An antibody Fv against an LprI family protein

The antibody covered a largely helical surface of its target, a lysozyme inhibitor LprI family protein from Phyllobacteriaceae, along with a loop near the start of the chain. This surface mixed hydrophobic patches with acidic, basic and uncharged polar side chains.

Target sequence: MIVALFDRPDERSKPMRAIAIAIPALFSVMPAFASNWYEGDYQRCADEDTTVDIVMCVGGLHEEWDARLNAAYRTAIEPLEGERRTQFRDVQRAWIAYRDANCGYYRSGEGTIAAIEGNVCMFALTRDRAEELEMLVGQ

Starting antibody: VH: EVQLQQSGTVLARPGASVKMSCEASGYTLDWYFMHWLKKRPGQGLEWIGTIYPLNDKTSYNQRFKGKAKLTAVTSTSTAYMELSSLTNEDSAVYYCTRSSPWFPLPGAFSYWGQGTTLTVSS VL: DIQMTQTTSSLSASLGDRVTISCRASQDISNWLTWYQQKPDGTVKLLIYYTKYLYSGVPSRFSGSGSGTDYSLTISNLEQEDVANYFCQQGYSLPWTFGGGTKLEIK

The predicted pose of the binder on its target:
Amino acid sequence: MIVALFDRPDERSKPMRAIAIAIPALFSVMPAFASNWYEGDYQRCADEDTTVDIVMCVGGLHEEWDARLNAAYRTAIEPLEGERRTQFRDVQRAWIAYRDANCGYYRSGEGTIAAIEGNVCMFALTRDRAEELEMLVGQ
Amino acid sequence: EVQLQQSGTVLARPGASVKMSCEASGYTLDWYFMHWLKKRPGQGLEWIGTIYPLNDKTSYNQRFKGKAKLTAVTSTSTAYMELSSLTNEDSAVYYCTRSSPWFPLPGAFSYWGQGTTLTVSS
Amino acid sequence: DIQMTQTTSSLSASLGDRVTISCRASQDISNWLTWYQQKPDGTVKLLIYYTKYLYSGVPSRFSGSGSGTDYSLTISNLEQEDVANYFCQQGYSLPWTFGGGTKLEIK
Repeated sequence: MIVALFDRPDERSKPMRAIAIAIPALFSVMPAFASNWYEGDYQRCADEDTTVDIVMCVGGLHEEWDARLNAAYRTAIEPLEGERRTQFRDVQRAWIAYRDANCGYYRSGEGTIAAIEGNVCMFALTRDRAEELEMLVGQ
Repeated sequence: EVQLQQSGTVLARPGASVKMSCEASGYTLDWYFMHWLKKRPGQGLEWIGTIYPLNDKTSYNQRFKGKAKLTAVTSTSTAYMELSSLTNEDSAVYYCTRSSPWFPLPGAFSYWGQGTTLTVSS
Repeated sequence: DIQMTQTTSSLSASLGDRVTISCRASQDISNWLTWYQQKPDGTVKLLIYYTKYLYSGVPSRFSGSGSGTDYSLTISNLEQEDVANYFCQQGYSLPWTFGGGTKLEIK
């Protein structure tokens, strides 16, 4: 997860280009419990030609929603003081730890789909949290 | 509105140490990698090292081990680089730059500071 | 360390032109190639990561291509605000290394 910078492809990373499976076809057979992760903005990435391209596209979606999450978090915490401010910051840190652990679990899975699941997890959970905080601050 | 504001120009003598700063605004410093780069005239950029302020883990280019020390203070949203035992070769412009810690972006530097000029002379 | 080479140090072109900037790595970097734009005022922006993927907010007239050791940045329909220094960076292995840059000017 956090140490991916230090485990770059020269030693430990798996080659993404070895994956030849068309991801849109896989979504037609996936269990329903994962379906909301592949909705909405994900559709901008669904037509990419390769699994590597899908992974990279979804990484970009995560970045877009991360910016929204940061903006909403700043707005939410700005008026807070003392114990309330500390508590809210601790909640956000706990949520980040949960997201990173959960999505790391999916990324460490078996098979070529794990890279997609990991990044989609990051995108979807970040989107959901950003929307939650935006609603909290009235956006 | 992400901004990295670096400290001002430094004039130093050989053998001294300098500590320069990079103040982050528009985002939470804790959760992103902060990198430091060196630029000398007529040469390309060199990566010095990276710090993750959340846990203070660092990674250094072997050429800068013992020369550079990276730290961060999350309460003031400021990252620091200290250069020690300065020589003429340390005269350069130094940049701080941020990247996302999640794959595939840790090695893609998304926001840059304006640079700090260091001049080392007798 | 992986050396990144941009053999063209400066380039002049006209508004509306299509311009291609090249970058070569000293070994295969498996598409881990990033492009940056540095404006005359010193501001640096990330343009493209992983050879061809546009970073958020980057105009679609920018595109990237390449594989192995040879990579290119293409700017279609050149605009005045594209006057800048363009440099590449490999993200395949530490230490991260950078090309020397190609300065683009408008005739």

Numbering runs sequentially along each chain rather than following an antibody convention. Antibody residues always carry the label VH or VL, and unlabelled residues belong to the target. All structures and binding changes here were predicted by a computational model, and none was measured.

At the start, CDR-H1 lay along the helices bearing Asp66, Asn70, Tyr73, Arg93 and Ile96. CDR-H3 reached Met56, Cys103 and Met122, while CDR-L2 faced Asp53, Met56 and Glu63. Several antibody loops surrounded Leu5 and Phe6. Each variant was made from the template, meaning the best design up to that point, and compared with it.

1. VH Ser100 to Leu, in CDR-H3, was computed to be favorable. The serine had made no steady contact, whereas the leucine lay against Glu63 and Asp66. Even acidic side chains have nonpolar carbons near the backbone, and the longer leucine probably gained by covering these. This variant became the template.

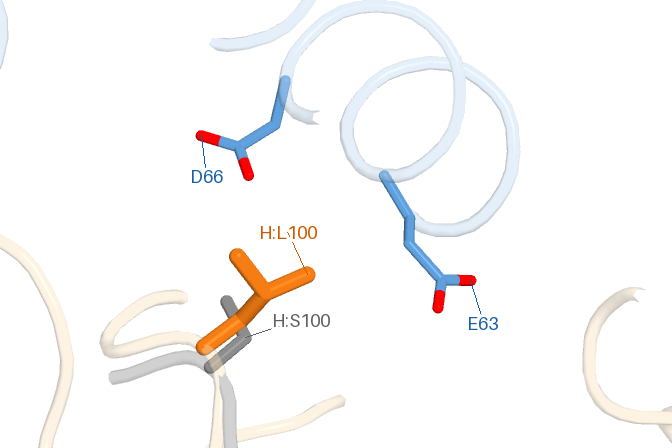
VH Ser100 to Leu beside Glu63 and Asp66, with the old side chain gray, the new one orange and target residues blue. The close-ups each come from a single predicted structure, whose polar contacts are dashed; the text goes by what most predictions agree on, which may be fewer bonds.

2. With VH Phe33 to Ala in CDR-H1 and VH Ser59 to Arg in CDR-H2, the modelled interface deteriorated. The phenylalanine had rested on Leu5 and Phe6, and alanine held neither. The arginine touched Phe6, much as the serine had. The antibody also moved, separating VH Leu100 from Glu63. Lost hydrophobic cover was a plausible cause, although the changes were not tested separately. Both were dropped.

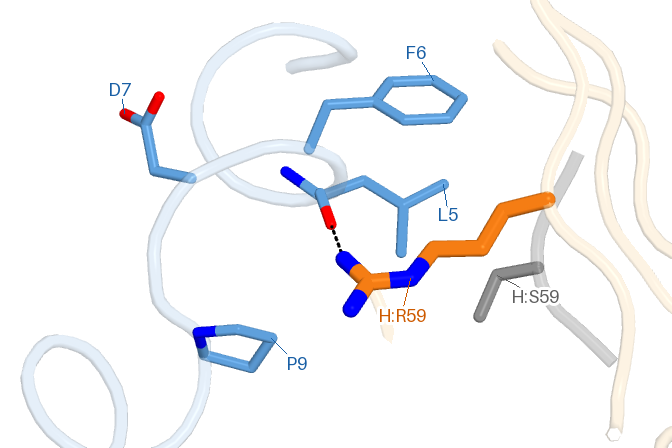
VH Ser59 to Arg, shown with Leu5, Phe6, Asp7 and Pro9.

3. VH Trp102 to Phe, in CDR-H3, was computed to be unfavorable. Tryptophan had nestled against Cys103 and Met122 and hydrogen-bonded to Asn119. Phenylalanine, which is smaller and lacks the ring NH, kept no steady contact, and the antibody settled differently. The site appeared to need both the reach and the donor group of an indole, so tryptophan stayed.

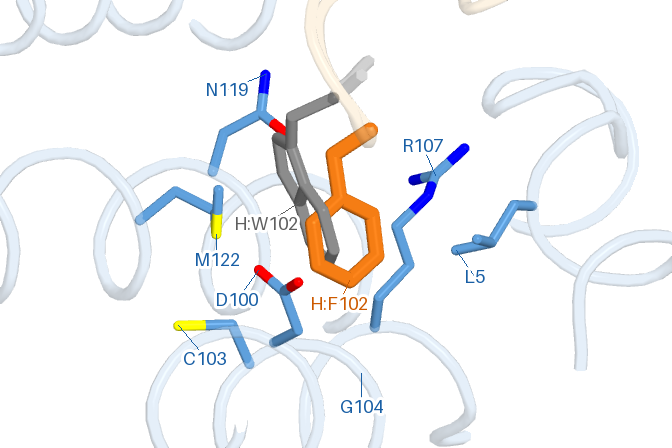
VH Trp102 to Phe among target residues including Cys103, Asn119 and Met122.

4. Changing VH Gly26 to Gln in CDR-H1 left the modelled interface about as good as before. Glycine had only grazed Arg74, and the glutamine formed a hydrogen bond to Asn70 through its backbone. The added side chain found no clear partner, which may explain the lack of benefit. The template kept glycine.

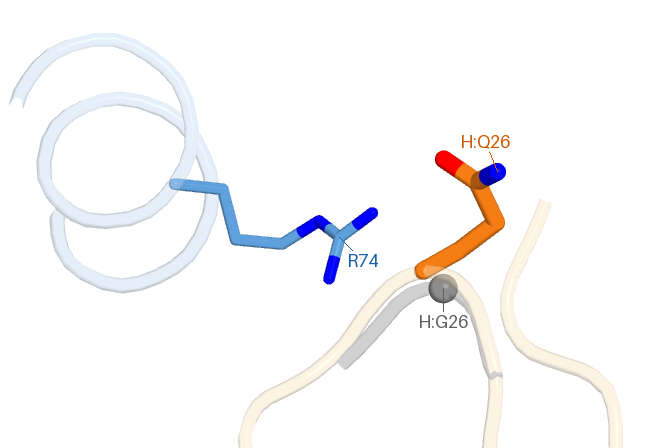
VH Gly26 to Gln near Arg74.

5. The modelled interface improved with VH Leu54 to Phe in CDR-H2 and VH Phe103 to Tyr in CDR-H3. VH Phe54 preserved the backbone hydrogen bond to Arg93 and added side-chain contact with Arg93 and Ile96. A flat ring suits the long arginine side chain and its hydrophobic neighbor. VH Tyr103 stayed against Val55 and Arg107 but left Met56. This comparison could not divide the credit, and both changes were carried forward.

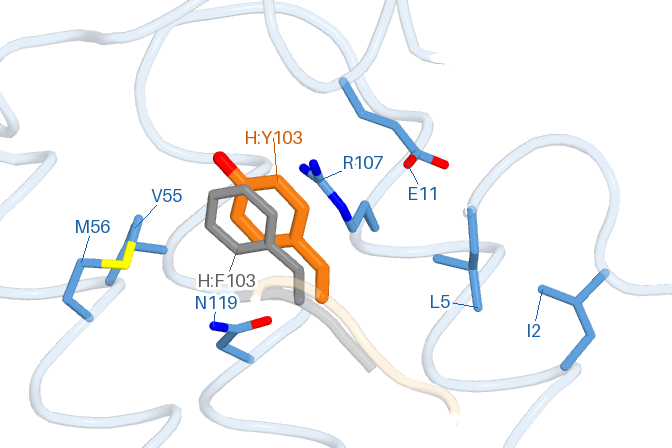
VH Phe103 to Tyr, with target residues including Val55, Met56 and Arg107.

6. The next variant combined VH Gly26 to Asn, VH Phe33 to Trp, VH Tyr103 to Asp and, in CDR-L3, VL Tyr92 to Ala, and it was computed to be strongly unfavorable. The aspartate formed a salt bridge with Arg107 and touched Leu5, but gave up Val55. VH Trp33 added Ala4 to its contact with Phe6, while VH Asn26 and VL Ala92 only brushed the target. As the antibody shifted, VH Trp102 lost Cys103 and Asn119. The new salt bridge evidently could not offset the disruption, though no single change could be blamed. None was kept.

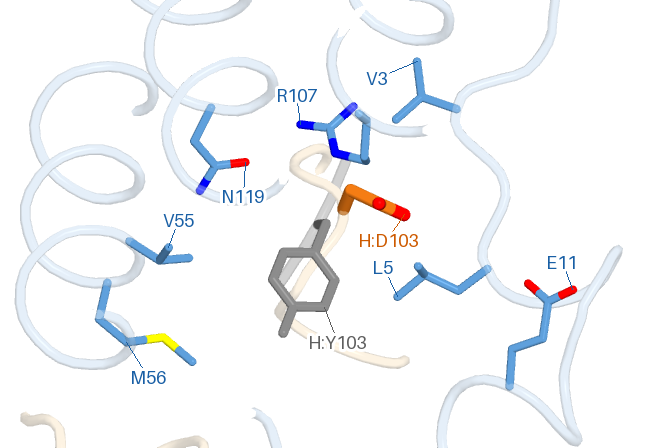
VH Tyr103 to Asp, with target residues including Leu5, Val55 and Arg107.

7. VH Pro101 to Trp together with VH Pro104 to Tyr made the modelled interface deteriorate sharply. These CDR-H3 prolines had skimmed Ile2 and rested on Met56, respectively. The tryptophan found no steady partner, and the tyrosine lay against Pro9 and Val55 instead. The antibody moved, breaking the hydrogen bonds from VH Thr28 to Asn70. Proline restricts the backbone, so replacing both with bulky rings may have altered the loop's shape. The prolines were retained.

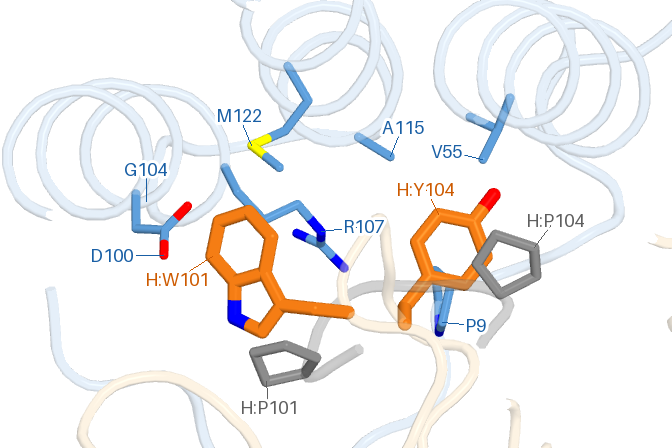
VH Pro104 to Tyr and VH Pro101 to Trp, with the old antibody overlaid on the new placement, near target residues including Pro9, Val55 and Arg107.

8. VL Tyr55 to Arg, in CDR-L2, was computed to be favorable. Tyrosine had touched Glu63 and hydrogen-bonded to it, whereas arginine formed a salt bridge, matching the carboxylate with an opposite charge. Nearby, VL Tyr49 gained contact with Met56 and a hydrogen bond to its backbone. Either effect could have contributed, and the arginine entered the template.

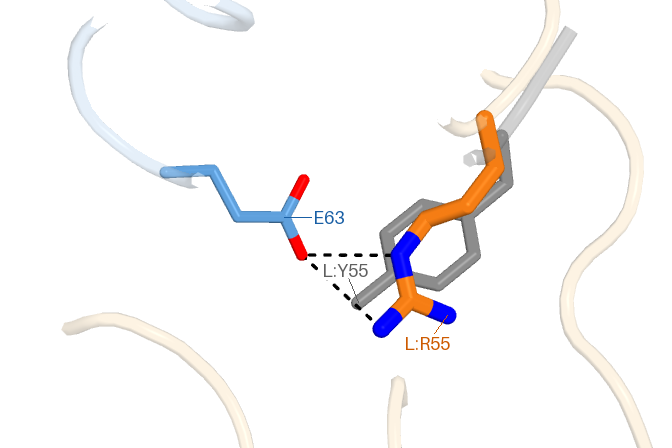
VL Tyr55 to Arg beside Glu63.

9. After VH Leu105 to His in CDR-H3, the modelled interface deteriorated greatly. Leucine had made only light contact with Gly59 and Glu63, and histidine made no steady contact. The antibody was repositioned, with VH Trp31 leaving Asn70, VH Leu100 leaving Asp66 and VH Pro104 leaving Met56. The cost seemed to come from this wider rearrangement in this particular template, and the change was set aside.

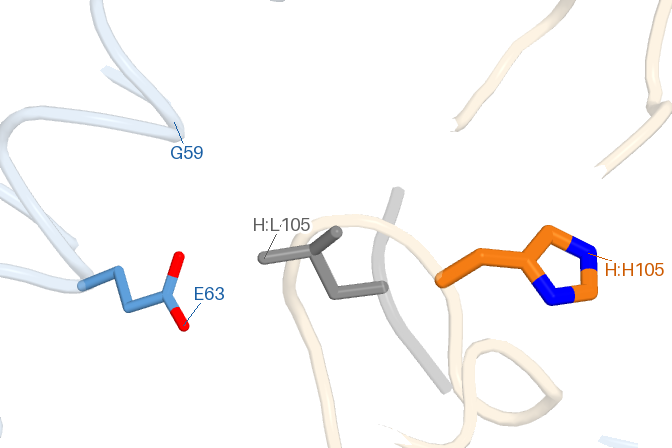
VH Leu105 to His near Gly59 and Glu63.

10. VL Lys52 to His, in CDR-L2, was computed to be highly unfavorable. The lysine had formed a salt bridge with Asp53, which the shorter, mostly uncharged histidine scarcely reached. Farther away, VH Trp31 lost Asn70 and VH Phe54 lost Ile96, so the penalty may have reflected more than the missing charge pair. Lysine remained.

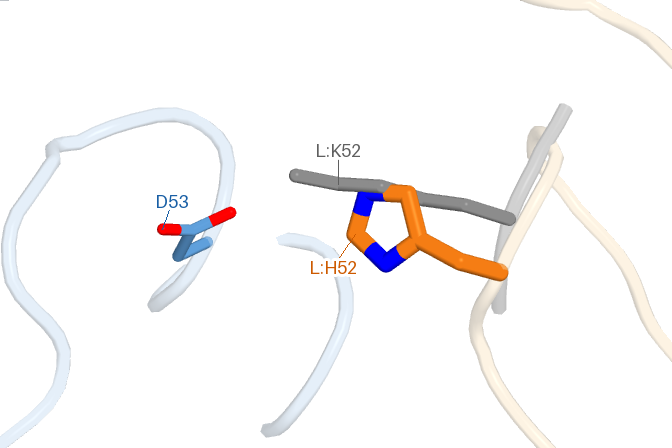
VL Lys52 to His beside Asp53.

11. Pairing VH Trp31 to Leu in CDR-H1 with VH Gly107 to Tyr in CDR-H3 was computed to be very unfavorable. The tryptophan had spanned Leu69, Asn70, Tyr73, Gln92 and Ile96, of which leucine kept only Ile96. The tyrosine traded the glycine's faint contact with Arg8 for equally faint contact with Leu5 and Pro9. The antibody shifted, and VH Asp30 lost its salt bridge with Arg89. Removing the broad ring was the likelier cause, though it was not isolated. Neither change was adopted.

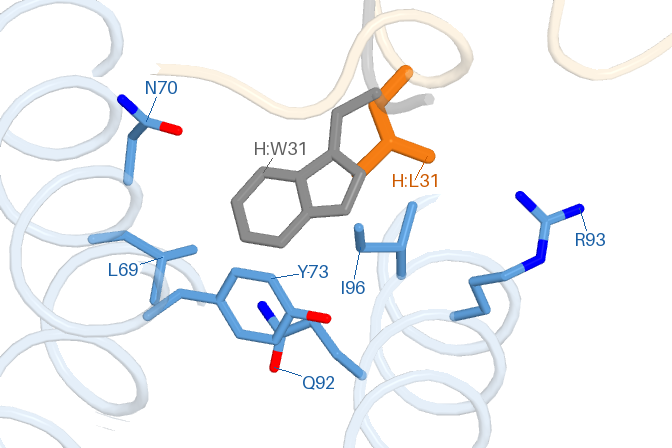
VH Trp31 to Leu, facing Leu69, Asn70, Tyr73, Gln92, Arg93 and Ile96.

12. With VH Leu29 to Phe, VH Leu105 to His, VH Gly107 to Asn and VL Tyr92 to Phe, the modelled interface improved. This time VH His105 hydrogen-bonded to the backbone of Gly59 and lay against Glu63. VL Phe92 reached Met1, where the tyrosine had made no steady contact. VH Phe29 in CDR-H1 and VH Asn107 had no steady partners. VH Thr28 gained Tyr73 and VH Leu100 gained His62, while VL Tyr49 lost Met56. Since the histidine alone had been costly in variant 9, its companions may have helped to position it. The whole set was carried forward.

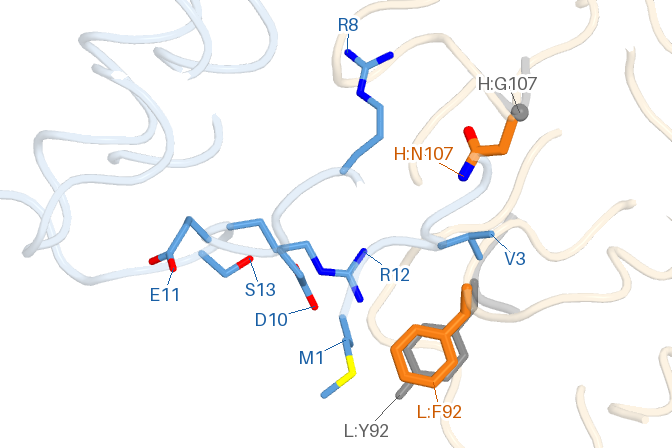
VL Tyr92 to Phe and VH Gly107 to Asn, with target residues including Met1, Val3 and Arg8.

13. VL Tyr53 to Leu, in CDR-L2, was computed to be roughly neutral. Leucine maintained the hydrophobic contact with Met56 but could not replace the tyrosine's hydrogen bond to Asp53. The salt bridge from VL Lys52 to Asp53 also disappeared, suggesting that this bridge alone did not explain variant 10. The template was unchanged.

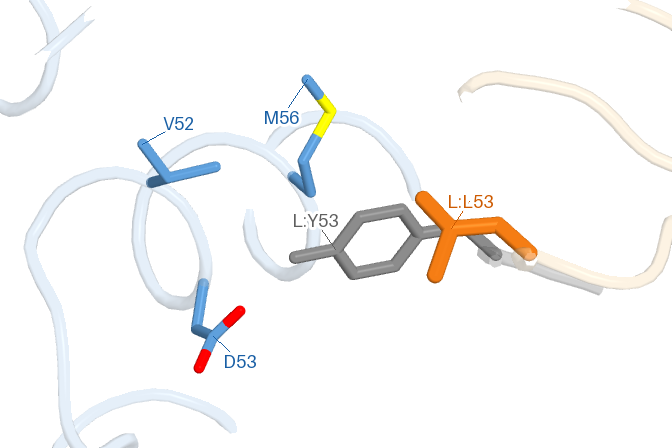
VL Tyr53 to Leu beside Val52, Asp53 and Met56.

14. The modelled interface deteriorated with VH Gly26 to Thr and VH Tyr32 to Phe, both in CDR-H1. Threonine lost the backbone hydrogen bond that glycine was now making to Arg74. Phenylalanine touched Asn70 but, lacking a hydroxyl, gave up the tyrosine's hydrogen bonds to Asp66 and Asn70. New contacts from VH Tyr27 to Tyr73, Arg74 and Ile77 apparently did not compensate. Either change could have been responsible, and both were discarded.

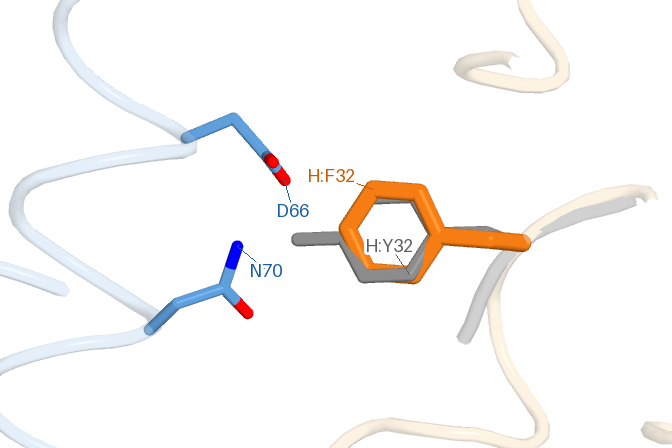
VH Tyr32 to Phe beside Asp66 and Asn70.

15. Reverting VH Phe54 to Leu was computed to be unfavorable. Leucine still touched Arg93 and kept the backbone hydrogen bond, but it no longer reached Ile96. Some contacts with Leu5 and Ile2 were lost elsewhere. This single change supported a contribution from the ring introduced in variant 5, and phenylalanine stayed.

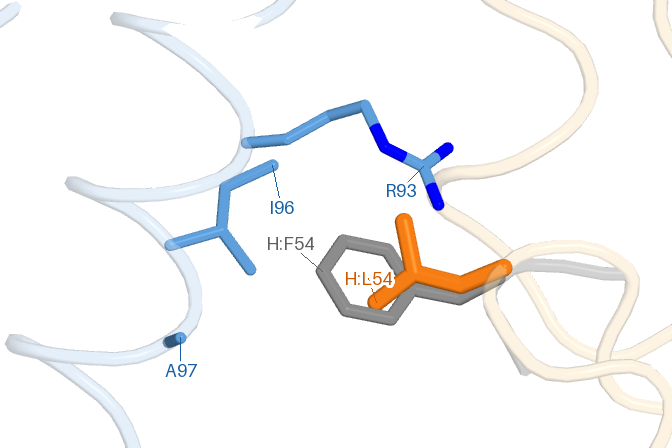
VH Phe54 to Leu near Arg93, Ile96 and Ala97.

16. VH Thr28 to Asp in CDR-H1, combined with VL Tyr50 to Asn in CDR-L2, caused the modelled interface to deteriorate severely. Threonine had hydrogen-bonded to Asn70 through both backbone and side chain and had rested on Tyr73, while aspartate only skimmed Asn70 and Ile96. The asparagine kept Met56 but lost the tyrosine's contact with Val52. VH Trp31 also came away from Leu69, Asn70 and Tyr73. Disturbing this CDR-H1 patch probably mattered, although the VL change may have shared the cost. Neither was kept.

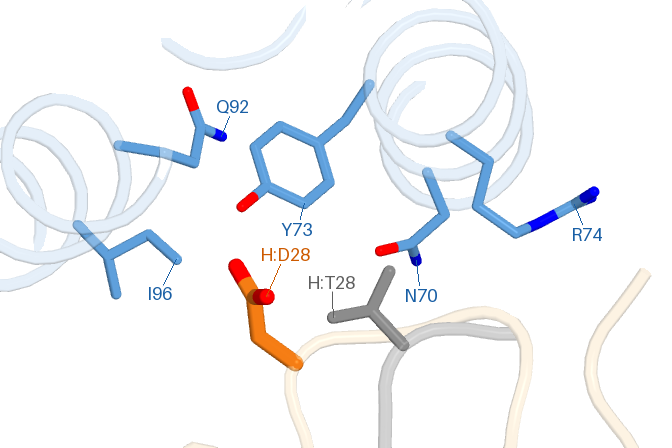
VH Thr28 to Asp, with target residues including Asn70, Tyr73 and Ile96.

The best design overall was variant 12, whose predicted interface was confidently modelled and far better than the starting one. It carried VH Phe29, VH Phe54, VH Leu100, VH Tyr103, VH His105, VH Asn107, VL Arg55 and VL Phe92.

Final antibody: VH: EVQLQQSGTVLARPGASVKMSCEASGYTFDWYFMHWLKKRPGQGLEWIGTIYPFNDKTSYNQRFKGKAKLTAVTSTSTAYMELSSLTNEDSAVYYCTRSLPWYPHPNAFSYWGQGTTLTVSS VL: DIQMTQTTSSLSASLGDRVTISCRASQDISNWLTWYQQKPDGTVKLLIYYTKYLRSGVPSRFSGSGSGTDYSLTISNLEQEDVANYFCQQGFSLPWTFGGGTKLEIK

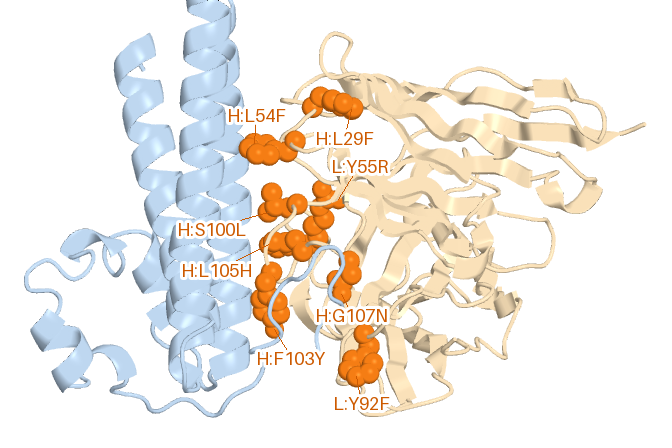
The whole final complex, with the target pale blue, the antibody pale orange and side chains that differ from the start shown as orange spheres.

On this target, the predictions favored broad rings and hydrophobic cover supported by well-placed polar groups. Single changes gave the clearest evidence: VH Trp102 against Cys103, Asn119 and Met122, VH Phe54 over Arg93 and Ile96, and VH Leu100 along Glu63 and Asp66. They also favored positive side chains at VL Lys52 and VL Arg55 near the acidic Asp53 and Glu63, although the arginine's salt bridge was not evident in the final model.

Combined changes suggested, less firmly, keeping VH Trp31 across the Tyr73 patch, the hydroxyls of VH Thr28 and VH Tyr32 at Asn70, VH Phe33 on Leu5 and Phe6, and rings at VH Tyr103 and VL Tyr50 near Met56. The predictions argued against shrinking these aromatic side chains, replacing both VH Pro101 and VH Pro104 with bulky residues, or introducing VH His105 without its accompanying changes.